Scientist: One target tyrosine stands out, meeting the binder's terminal phenylalanine through both packing and a backbone hydrogen bond. It belongs to a glutathione-specific gamma-glutamylcyclotransferase from Protostomia.

The target sequence is: MWLFGYGSLIWKVDFPVETKVVGYIKGYVRRFYQASPEHRGVPSKPGRVVTLLPSSNPEDTVWGVAYKIREAEVAKVLDHLDYREKSGYEKRNVSFYTQENGQKSFELTVYIAEQENEWFVEEPNLTVIARHIAECEGRSGTNAEYLFRLADAVRAIAPNAFDSHLFDLELEVKKILRNSSGAS

The starting minibinder is: QEYTEEDLEFLELLIDMFLDMLEEAENNPDMTLEEYEELYDQHMNTFENFFESGGSGFLFDMF

Predicted structure:
């Protein structure tokens, strides 16, 4: 079974993986529209982490990593993923692409937090999300740490990837944090 | 450093998958040493990640 990582799965996988392949899916965009009330925030001030939104442009891409899970381990890995993400994410099959020529490699499973999810929080204003991310901290660390780690991971796997939401957000949060620590 | 109950449940899952792999290898006379070492490394990486991170599950923050 193949699983697509587009968030923290890009840089850290906590289950056995037979192989991994860098590539992208089409028809989606990556957005910090999932609330994080425990790991990157608190219940009274939840952080923001990524989900995928369907795009009106079928040529929009999301770069990530496809992980192959051994058949013997699939049942336990899926039970773990479904238990941890069951309240927020649904499974879908999507086409996966590995080459710059746009040739489809195979279909795989992706977990998406849909707009009907109670933890889905759309915020089109980049400045508002950036300020919020700069202020949130949870059990796993700061929300900014999550953002910077994701941006670094995407640059490492796909140096030419277009993801203006991600990289503009990274830049804005870095600016906010620098001004709050370096104000003279 | 204290592990939460969720951390210990996750570690138990990692142990269960590792033990299942060891049983699989024991029952498969056709498995090569190279294949066994690859499986062993795949599982050991999950334990290294667990202990280096202090048990925090990165899967909780997303996919």
């Amino acid at each position: 079974m193949w699983l697509f990582g587009y968030g923290s799965l890009i840089w850290k996988v906590d289950f056995p993986v037979e192989t991994k392949v860098v590539g992208y899916i089409k028809g989606y965009v990556r957005r910090f529209y999932q609330a994080s009330p425990e790991h990157r925030g608190v219940p009274s001030k939840p952080g923001r982490v990524v989900t995928l939104l369907p795009s009106s442009n079928p040529e929009d891409t999301v770069w990530g990593v496809a992980y192959k899970i051994r058949e013997a381990e699939v049942a336990k890995v899926l039970d773990h993923l479904d238990y941890r993400e069951k309240s927020g994410y649904e499974k879908r099959n999507v086409s996966f692409y590995t080459q710059e020529n746009g040739q489809k490699s195979f279909e795989l499973t992706v977990y998406i937090a849909e707009q009907e999810n109670e933890w889905f929080v759309e915020e089109p204003n980049l400045t508002v999300i950036a300020r919020h991310i700069a202020e949130c901290e949870g059990r796993s660390g700061t929300n900014a740490e999550y953002l910077f780690r994701l941006a670094d991971a995407v640059r490492a796997i796909a140096p030419n990837a277009f993801d203006s939401h991600l990289f503009d957000l990274e830049l804005e949060v870095k600016k906010i944090l620098r001004n709050s620590s370096g104000a003279s | 450093q204290e592990y939460t109950e969720e951390d210990l449940e996750f570690l138990e899952l990692l142990i269960d998958m590792f033990l299942d792999m060891l049983e699989e290898a024991e029952n498969n006379p056709d498995m090569t040493l190279e294949e066994y070492e690859e499986l062993y490394d795949q599982h050991m990486n999950t334990f290294e990640n667990f202990f280096e991170s202090g048990g925090s599950g990165f899967l909780f923050d997303m996919f």

Colleague: That pair is target Y6 and binder F63, at the tip of a tail that follows the binder's two helices. Every structure and outcome we discuss is computed, not measured.

Scientist: The first trial is T4E/D20W/T46R/L59H. Binder T4 hydrogen-bonds to target R139, D20 forms a salt bridge with target K76, T46 rests on target D14, F15 and P16, and L59 makes little contact. What happens?

Colleague: A large predicted loss, with no reliable placement of the binder. Removing a salt bridge or crowding the target's loop could be responsible, but the four swaps can't be separated.

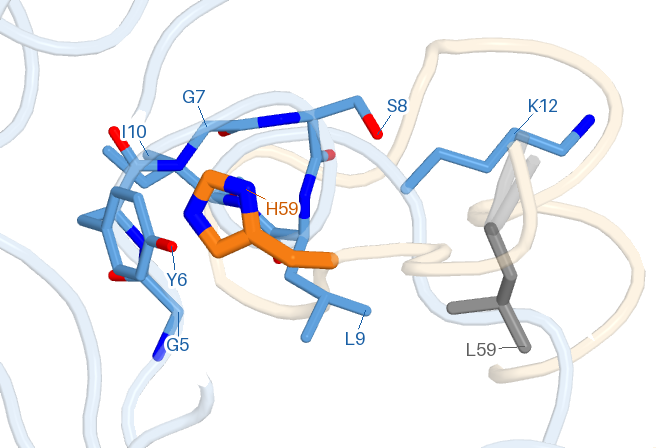
Binder swap L59H is overlaid on the earlier pose near target S8, L9 and K12, with the old side chain gray, the new one orange and target residues blue. In every panel, a dashed line is a polar contact in that particular model; some don't hold up in repeat predictions, and the text doesn't count them.

Scientist: What about M17Y alone? That first-helix methionine lies against target P16 and K76.

Colleague: Predicted affinity holds level, so the starting design remains the current lead. The tyrosine also reaches target F15, E73 and V77, but binder T46 loses contacts and H43 loses its hydrogen bond to target E73. Those effects may cancel.

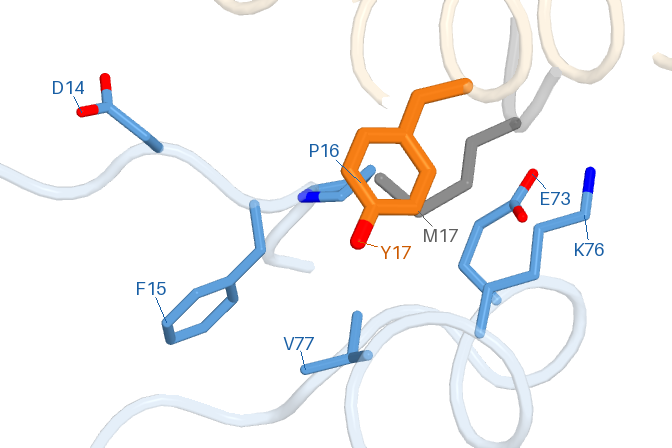
M17Y is shown with target F15, P16, E73, K76 and V77.

Scientist: And M17W/E24W/T46M/M62T? M17 and T46 share target P16, E24 forms a salt bridge with target R70, and M62 only brushes target G7, S8 and L9.

Colleague: Computed binding is about the same, and nothing carries forward. W17 spreads to target F15, V77 and H80, W24 trades its salt bridge for packing, M46 keeps the threonine's partners, and T62 hydrogen-bonds to target S8 and Y146. Binder H43 and N49 lose hydrogen bonds, perhaps offsetting the additions.

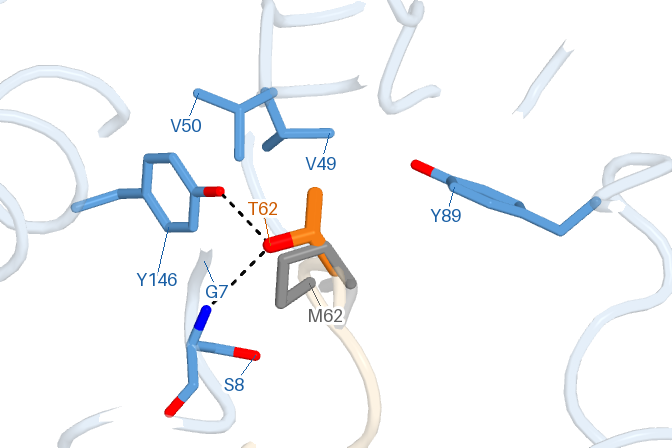
M62T is shown with target S8, V49 and Y146.

Scientist: How does H43M fare? This second-helix histidine sits on target P16 and hydrogen-bonds to E73.

Colleague: It is predicted to bind more weakly. The methionine finds no stable partner, the binder shifts, and its D7 loses a salt bridge to target R139. Since the E73 bond has already disappeared without a net cost, the histidine's fit against the proline may matter more.

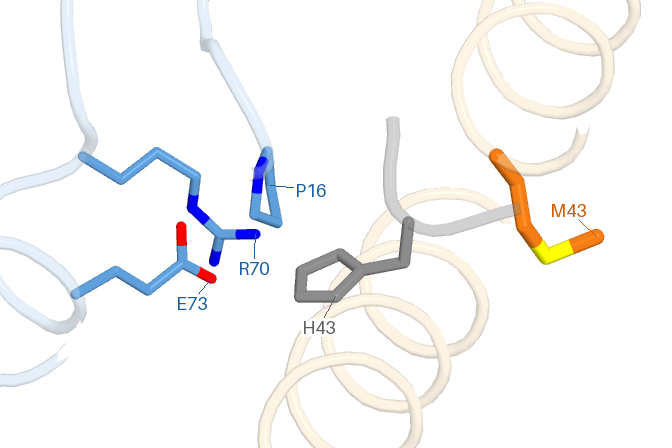
H43M is shown with target P16, R70 and E73.

Scientist: Take M21F/D30N/T46Q/G57S. M21 grazes target R70, D30 has no steady partner, T46 covers target D14 to P16, and G57 grazes target H39.

Colleague: Predicted affinity falls sharply, and no convincing complex emerges. A polar glutamine may suit that patch poorly, or the tail may need glycine's flexibility, but neither is isolated here.

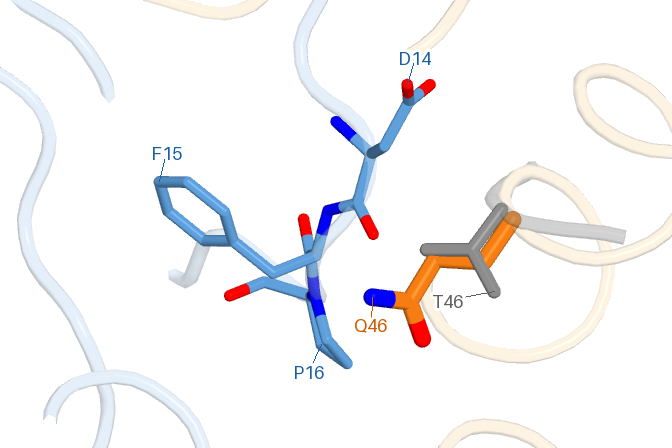
T46Q is overlaid on the earlier pose beside target D14, F15 and P16.

Scientist: What does T46Y do by itself, on that same stretch from target D14 to P16?

Colleague: It gives a large predicted loss and leaves the pose uncertain. A rigid aromatic ring is probably too bulky where the second helix meets this loop.

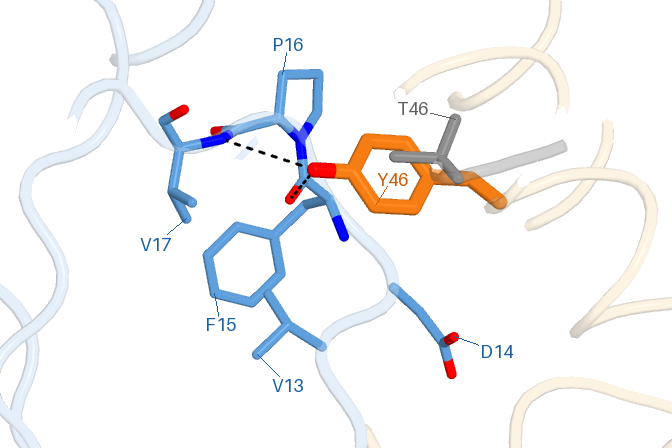
T46Y is shown with target V13 through V17.

Scientist: And D61S in the tail, where the aspartate leans on target H39?

Colleague: Computed binding drops steeply, with no dependable pose. That one contact hardly explains it. The negative charge might help position the tail near target R40, but that is conjecture.

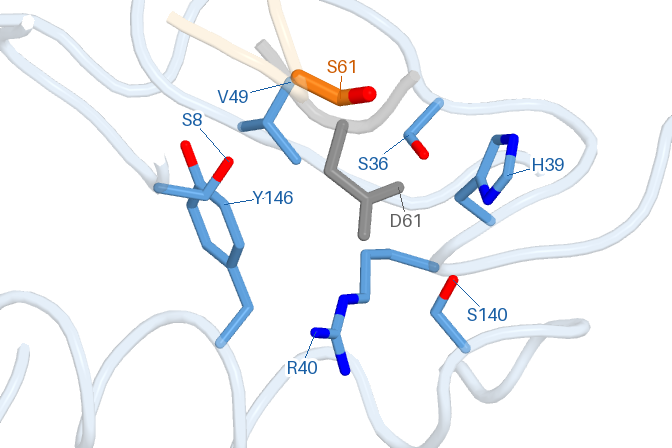
D61S is shown with target S8, H39, R40 and V49.

Scientist: Suppose H43R replaces the histidine that touches target P16 and E73.

Colleague: The variant is predicted to bind far more weakly and has no clear placement. Arginine could in principle pair with the glutamate, yet both long replacements do worse, suggesting that a compact ring fits best.

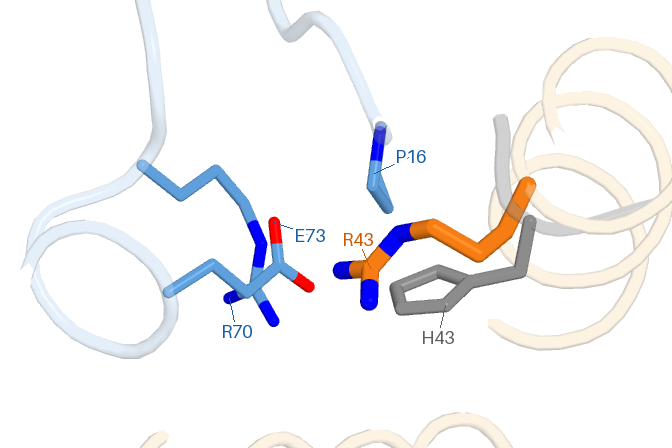
H43R is overlaid on the earlier pose near target P16, R70 and E73.

Scientist: Consider F10K/D16F/Q42W/G57H. F10 packs against target D14 and H80, and Q42 against target V17. D16 and G57 just skim target K76 and H39, respectively.

Colleague: Another large predicted loss, without a trustworthy pose. Losing the phenylalanine's packing while adding three rings elsewhere could spoil the fit, though no single swap can be blamed.

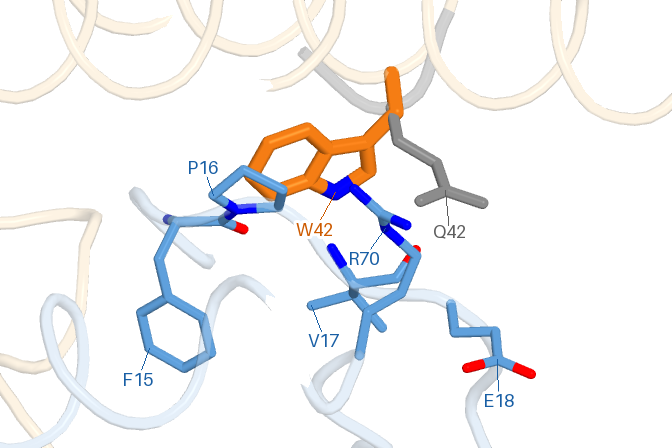
Q42W is overlaid on the earlier pose near target P16, V17 and R70.

Scientist: What about T46M alone, where the threonine meets target D14, F15 and P16?

Colleague: That is a predicted gain, and it becomes the current lead. Methionine touches the same three residues, but the binder shifts and its Q42 gains a hydrogen bond to the backbone of target V17, while H43 and N49 lose theirs. A flexible, nonpolar chain probably molds to this loop in a way tyrosine cannot.

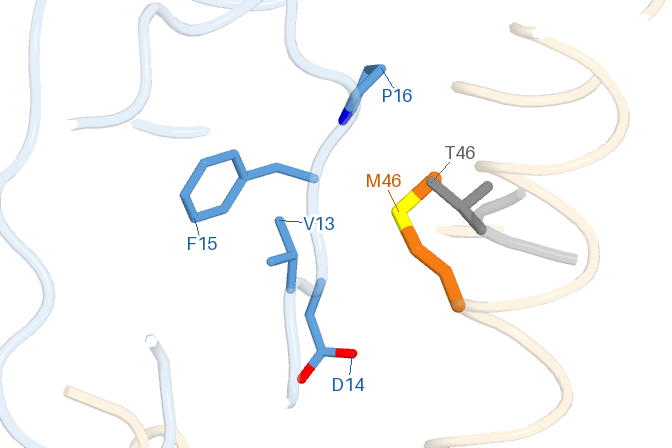
T46M is shown with target V13, D14, F15 and P16.

Scientist: On that lead, what does D16S do? The aspartate scarcely reaches target K76.

Colleague: Predicted affinity is essentially unchanged, so the swap isn't kept. Serine does hydrogen-bond to the lysine, but such a bond competes with water and may add little.

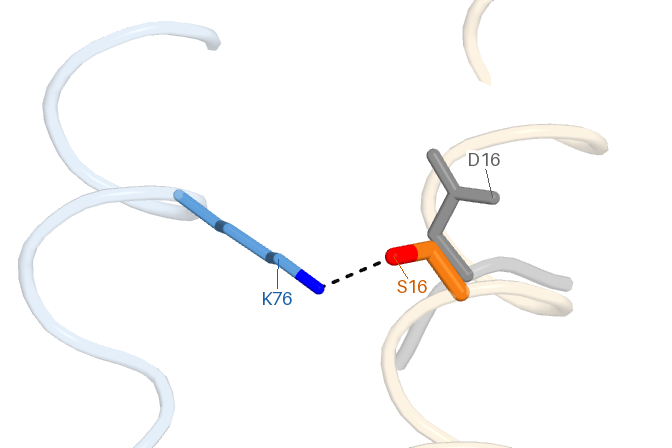
D16S is shown with target K76.

Scientist: And D16S/M17Y/M31F/F58M? D16 is marginal at target K76, M17 now touches target P16 and E73, M31 skims target R70, and F58 lies on target D14, H80 and L81.

Colleague: Computed binding goes up, and all four join T46M in the current lead. S16 bonds to K76, while Y17 covers target F15, P16, E73, K76 and V77. F31 has no lasting contact, and M58 retains only D14. The tyrosine's wider coverage is a plausible contributor, but M17Y and D16S each made no difference singly, so the credit stays with the combination.

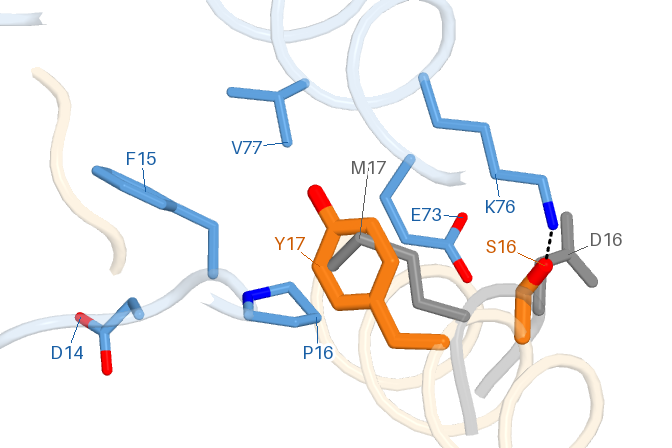
M17Y and D16S are shown with target F15, P16, E73, K76 and V77.

Scientist: How about L13E/S16Y/M46V/D61S? L13 rests on target K76 and H80, S16 bonds to K76, and M46 covers target D14 to P16. D61 now touches target V49 and makes a backbone hydrogen bond to S8.

Colleague: Predicted affinity falls a long way, and the binder has no settled position. D61S was damaging alone in the starting design and may be again. Charging the leucine's position or shortening the methionine could also cost packing.

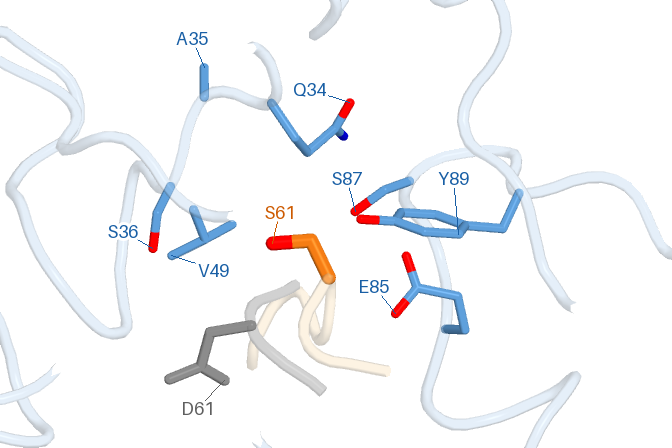
D61S is shown with target S36, V49 and Y89.

Scientist: Then D7Q/Y17Q/S53R/F63Y? D7 pairs with target R139, Y17 spans the patch around target P16 and V77, and S53 brushes target K12, R139 and S140. F63 nestles among target Y6, L81, Y89 and Y111.

Colleague: The result is a large predicted loss. Q7 gives up the salt bridge, Q17 keeps only target P16 and E73, and R53 touches K12 but brings positive charge near target R40 and R149. Y63 preserves its packing and adds hydrogen bonds to target E85 and L9, apparently too little to compensate.

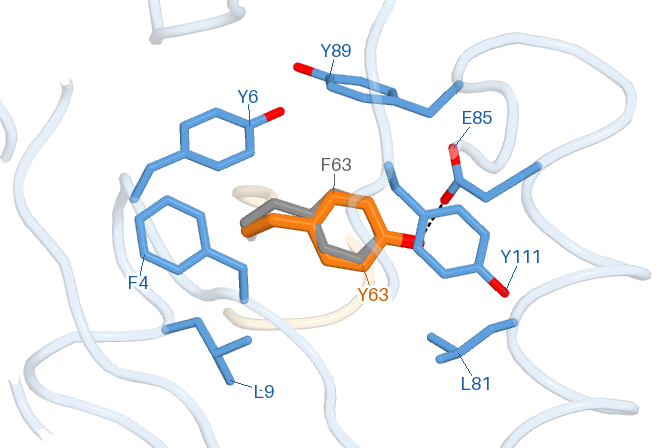
F63Y is shown with target Y6, L81, E85, Y89 and Y111.

Scientist: What of L39Y/S56L/M58F/F60E? L39 lies on target R70, S56 grazes target H39, M58 touches target D14, and F60 packs against target P37, S87 and W119.

Colleague: It is predicted to bind much more weakly. Y39 stays on R70, L56 remains marginal, and F58 adds target K12. The pose shifts, with E60 forming salt bridges to target K12 and R40. Those may not repay the lost aromatic packing, although the other swaps could contribute.

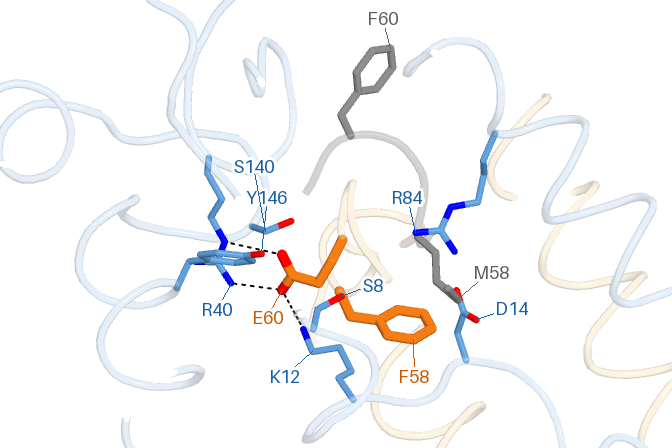
F60E and M58F are shown near target K12, D14 and R40, with the old binder overlaid on the new pose.

Scientist: And Y17Q alone, replacing the ring that contacts target F15, P16, E73, K76 and V77?

Colleague: Computed binding goes down sharply. Glutamine holds only P16 and E73. Farther away, binder N49 loses its bond to target D14, and F60 leaves target P37 and W119. Methionine and tryptophan were tolerated here in earlier designs, so nonpolar bulk seems to be what the patch needs.

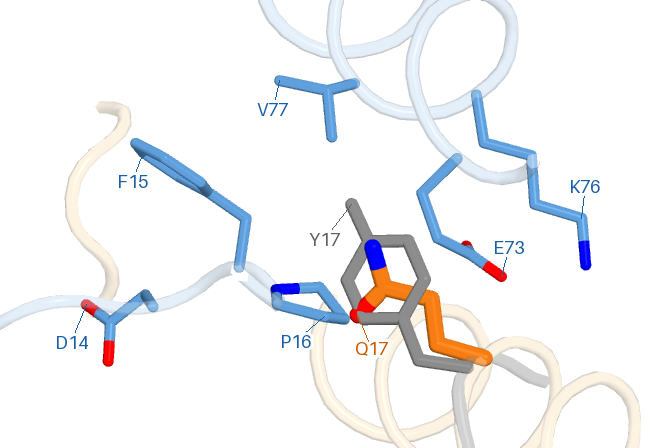
Y17Q is shown with target F15, P16, E73, K76 and V77.

Scientist: What happens with S16V/L39Y/Q42K/F63Y? S16 bonds to target K76, L39 touches target R70, Q42 bonds to the backbone of target V17, and F63 sits against target Y6 and its neighbors.

Colleague: A large predicted loss, with no credible pose. Valine cannot make serine's hydrogen bond, and lysine might be repelled by target R70, but the cause is unresolved.

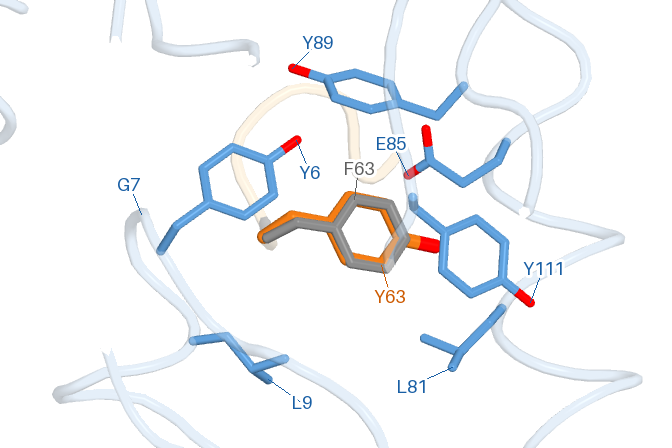
F63Y is shown with target Y6, L81, Y89 and Y111.

Scientist: Which design comes out best overall?

Colleague: The one carrying D16S/M17Y/M31F/T46M/F58M. It has a confidently modelled interface and is predicted to bind far more tightly than the start.

Its sequence is: QEYTEEDLEFLELLISYFLDMLEEAENNPDFTLEEYEELYDQHMNMFENFFESGGSGMLFDMF

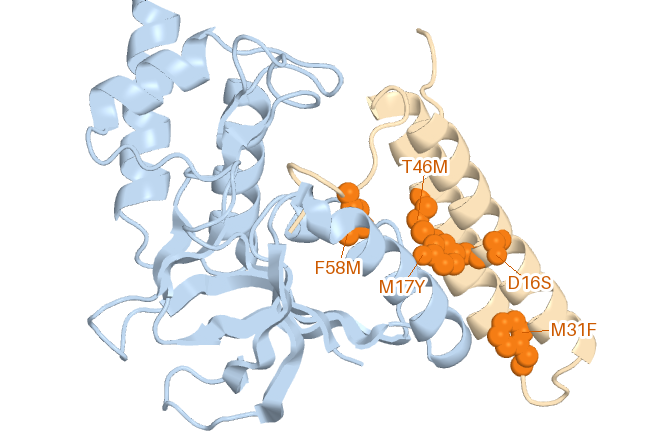
The final complex shows the target in pale blue and the binder in pale orange, with side chains that differ from the start as orange spheres.

Scientist: So what does this target want from a binder?

Colleague: The predictions favor close packing around target F15 and P16, with tyrosine at binder position 17, histidine at 43 and flexible methionine at 46. In the tail, they favor keeping D61, with F60 against target W119 and F63 bonded to the backbone of target Y6 and G7. Binder F10 and L13 cover target H80, while acidic E6, D7, D20 and E24 pair with target R84, R139, K76 and R70. Those phenylalanines, the leucine and the four acids are supported by contacts more than by isolated swaps.

The clearest things to avoid are glutamine at 17, methionine or arginine at 43, tyrosine at 46 and serine at 61. Added hydrogen bonds or salt bridges do not reliably raise predicted affinity, especially when packing is lost along the way.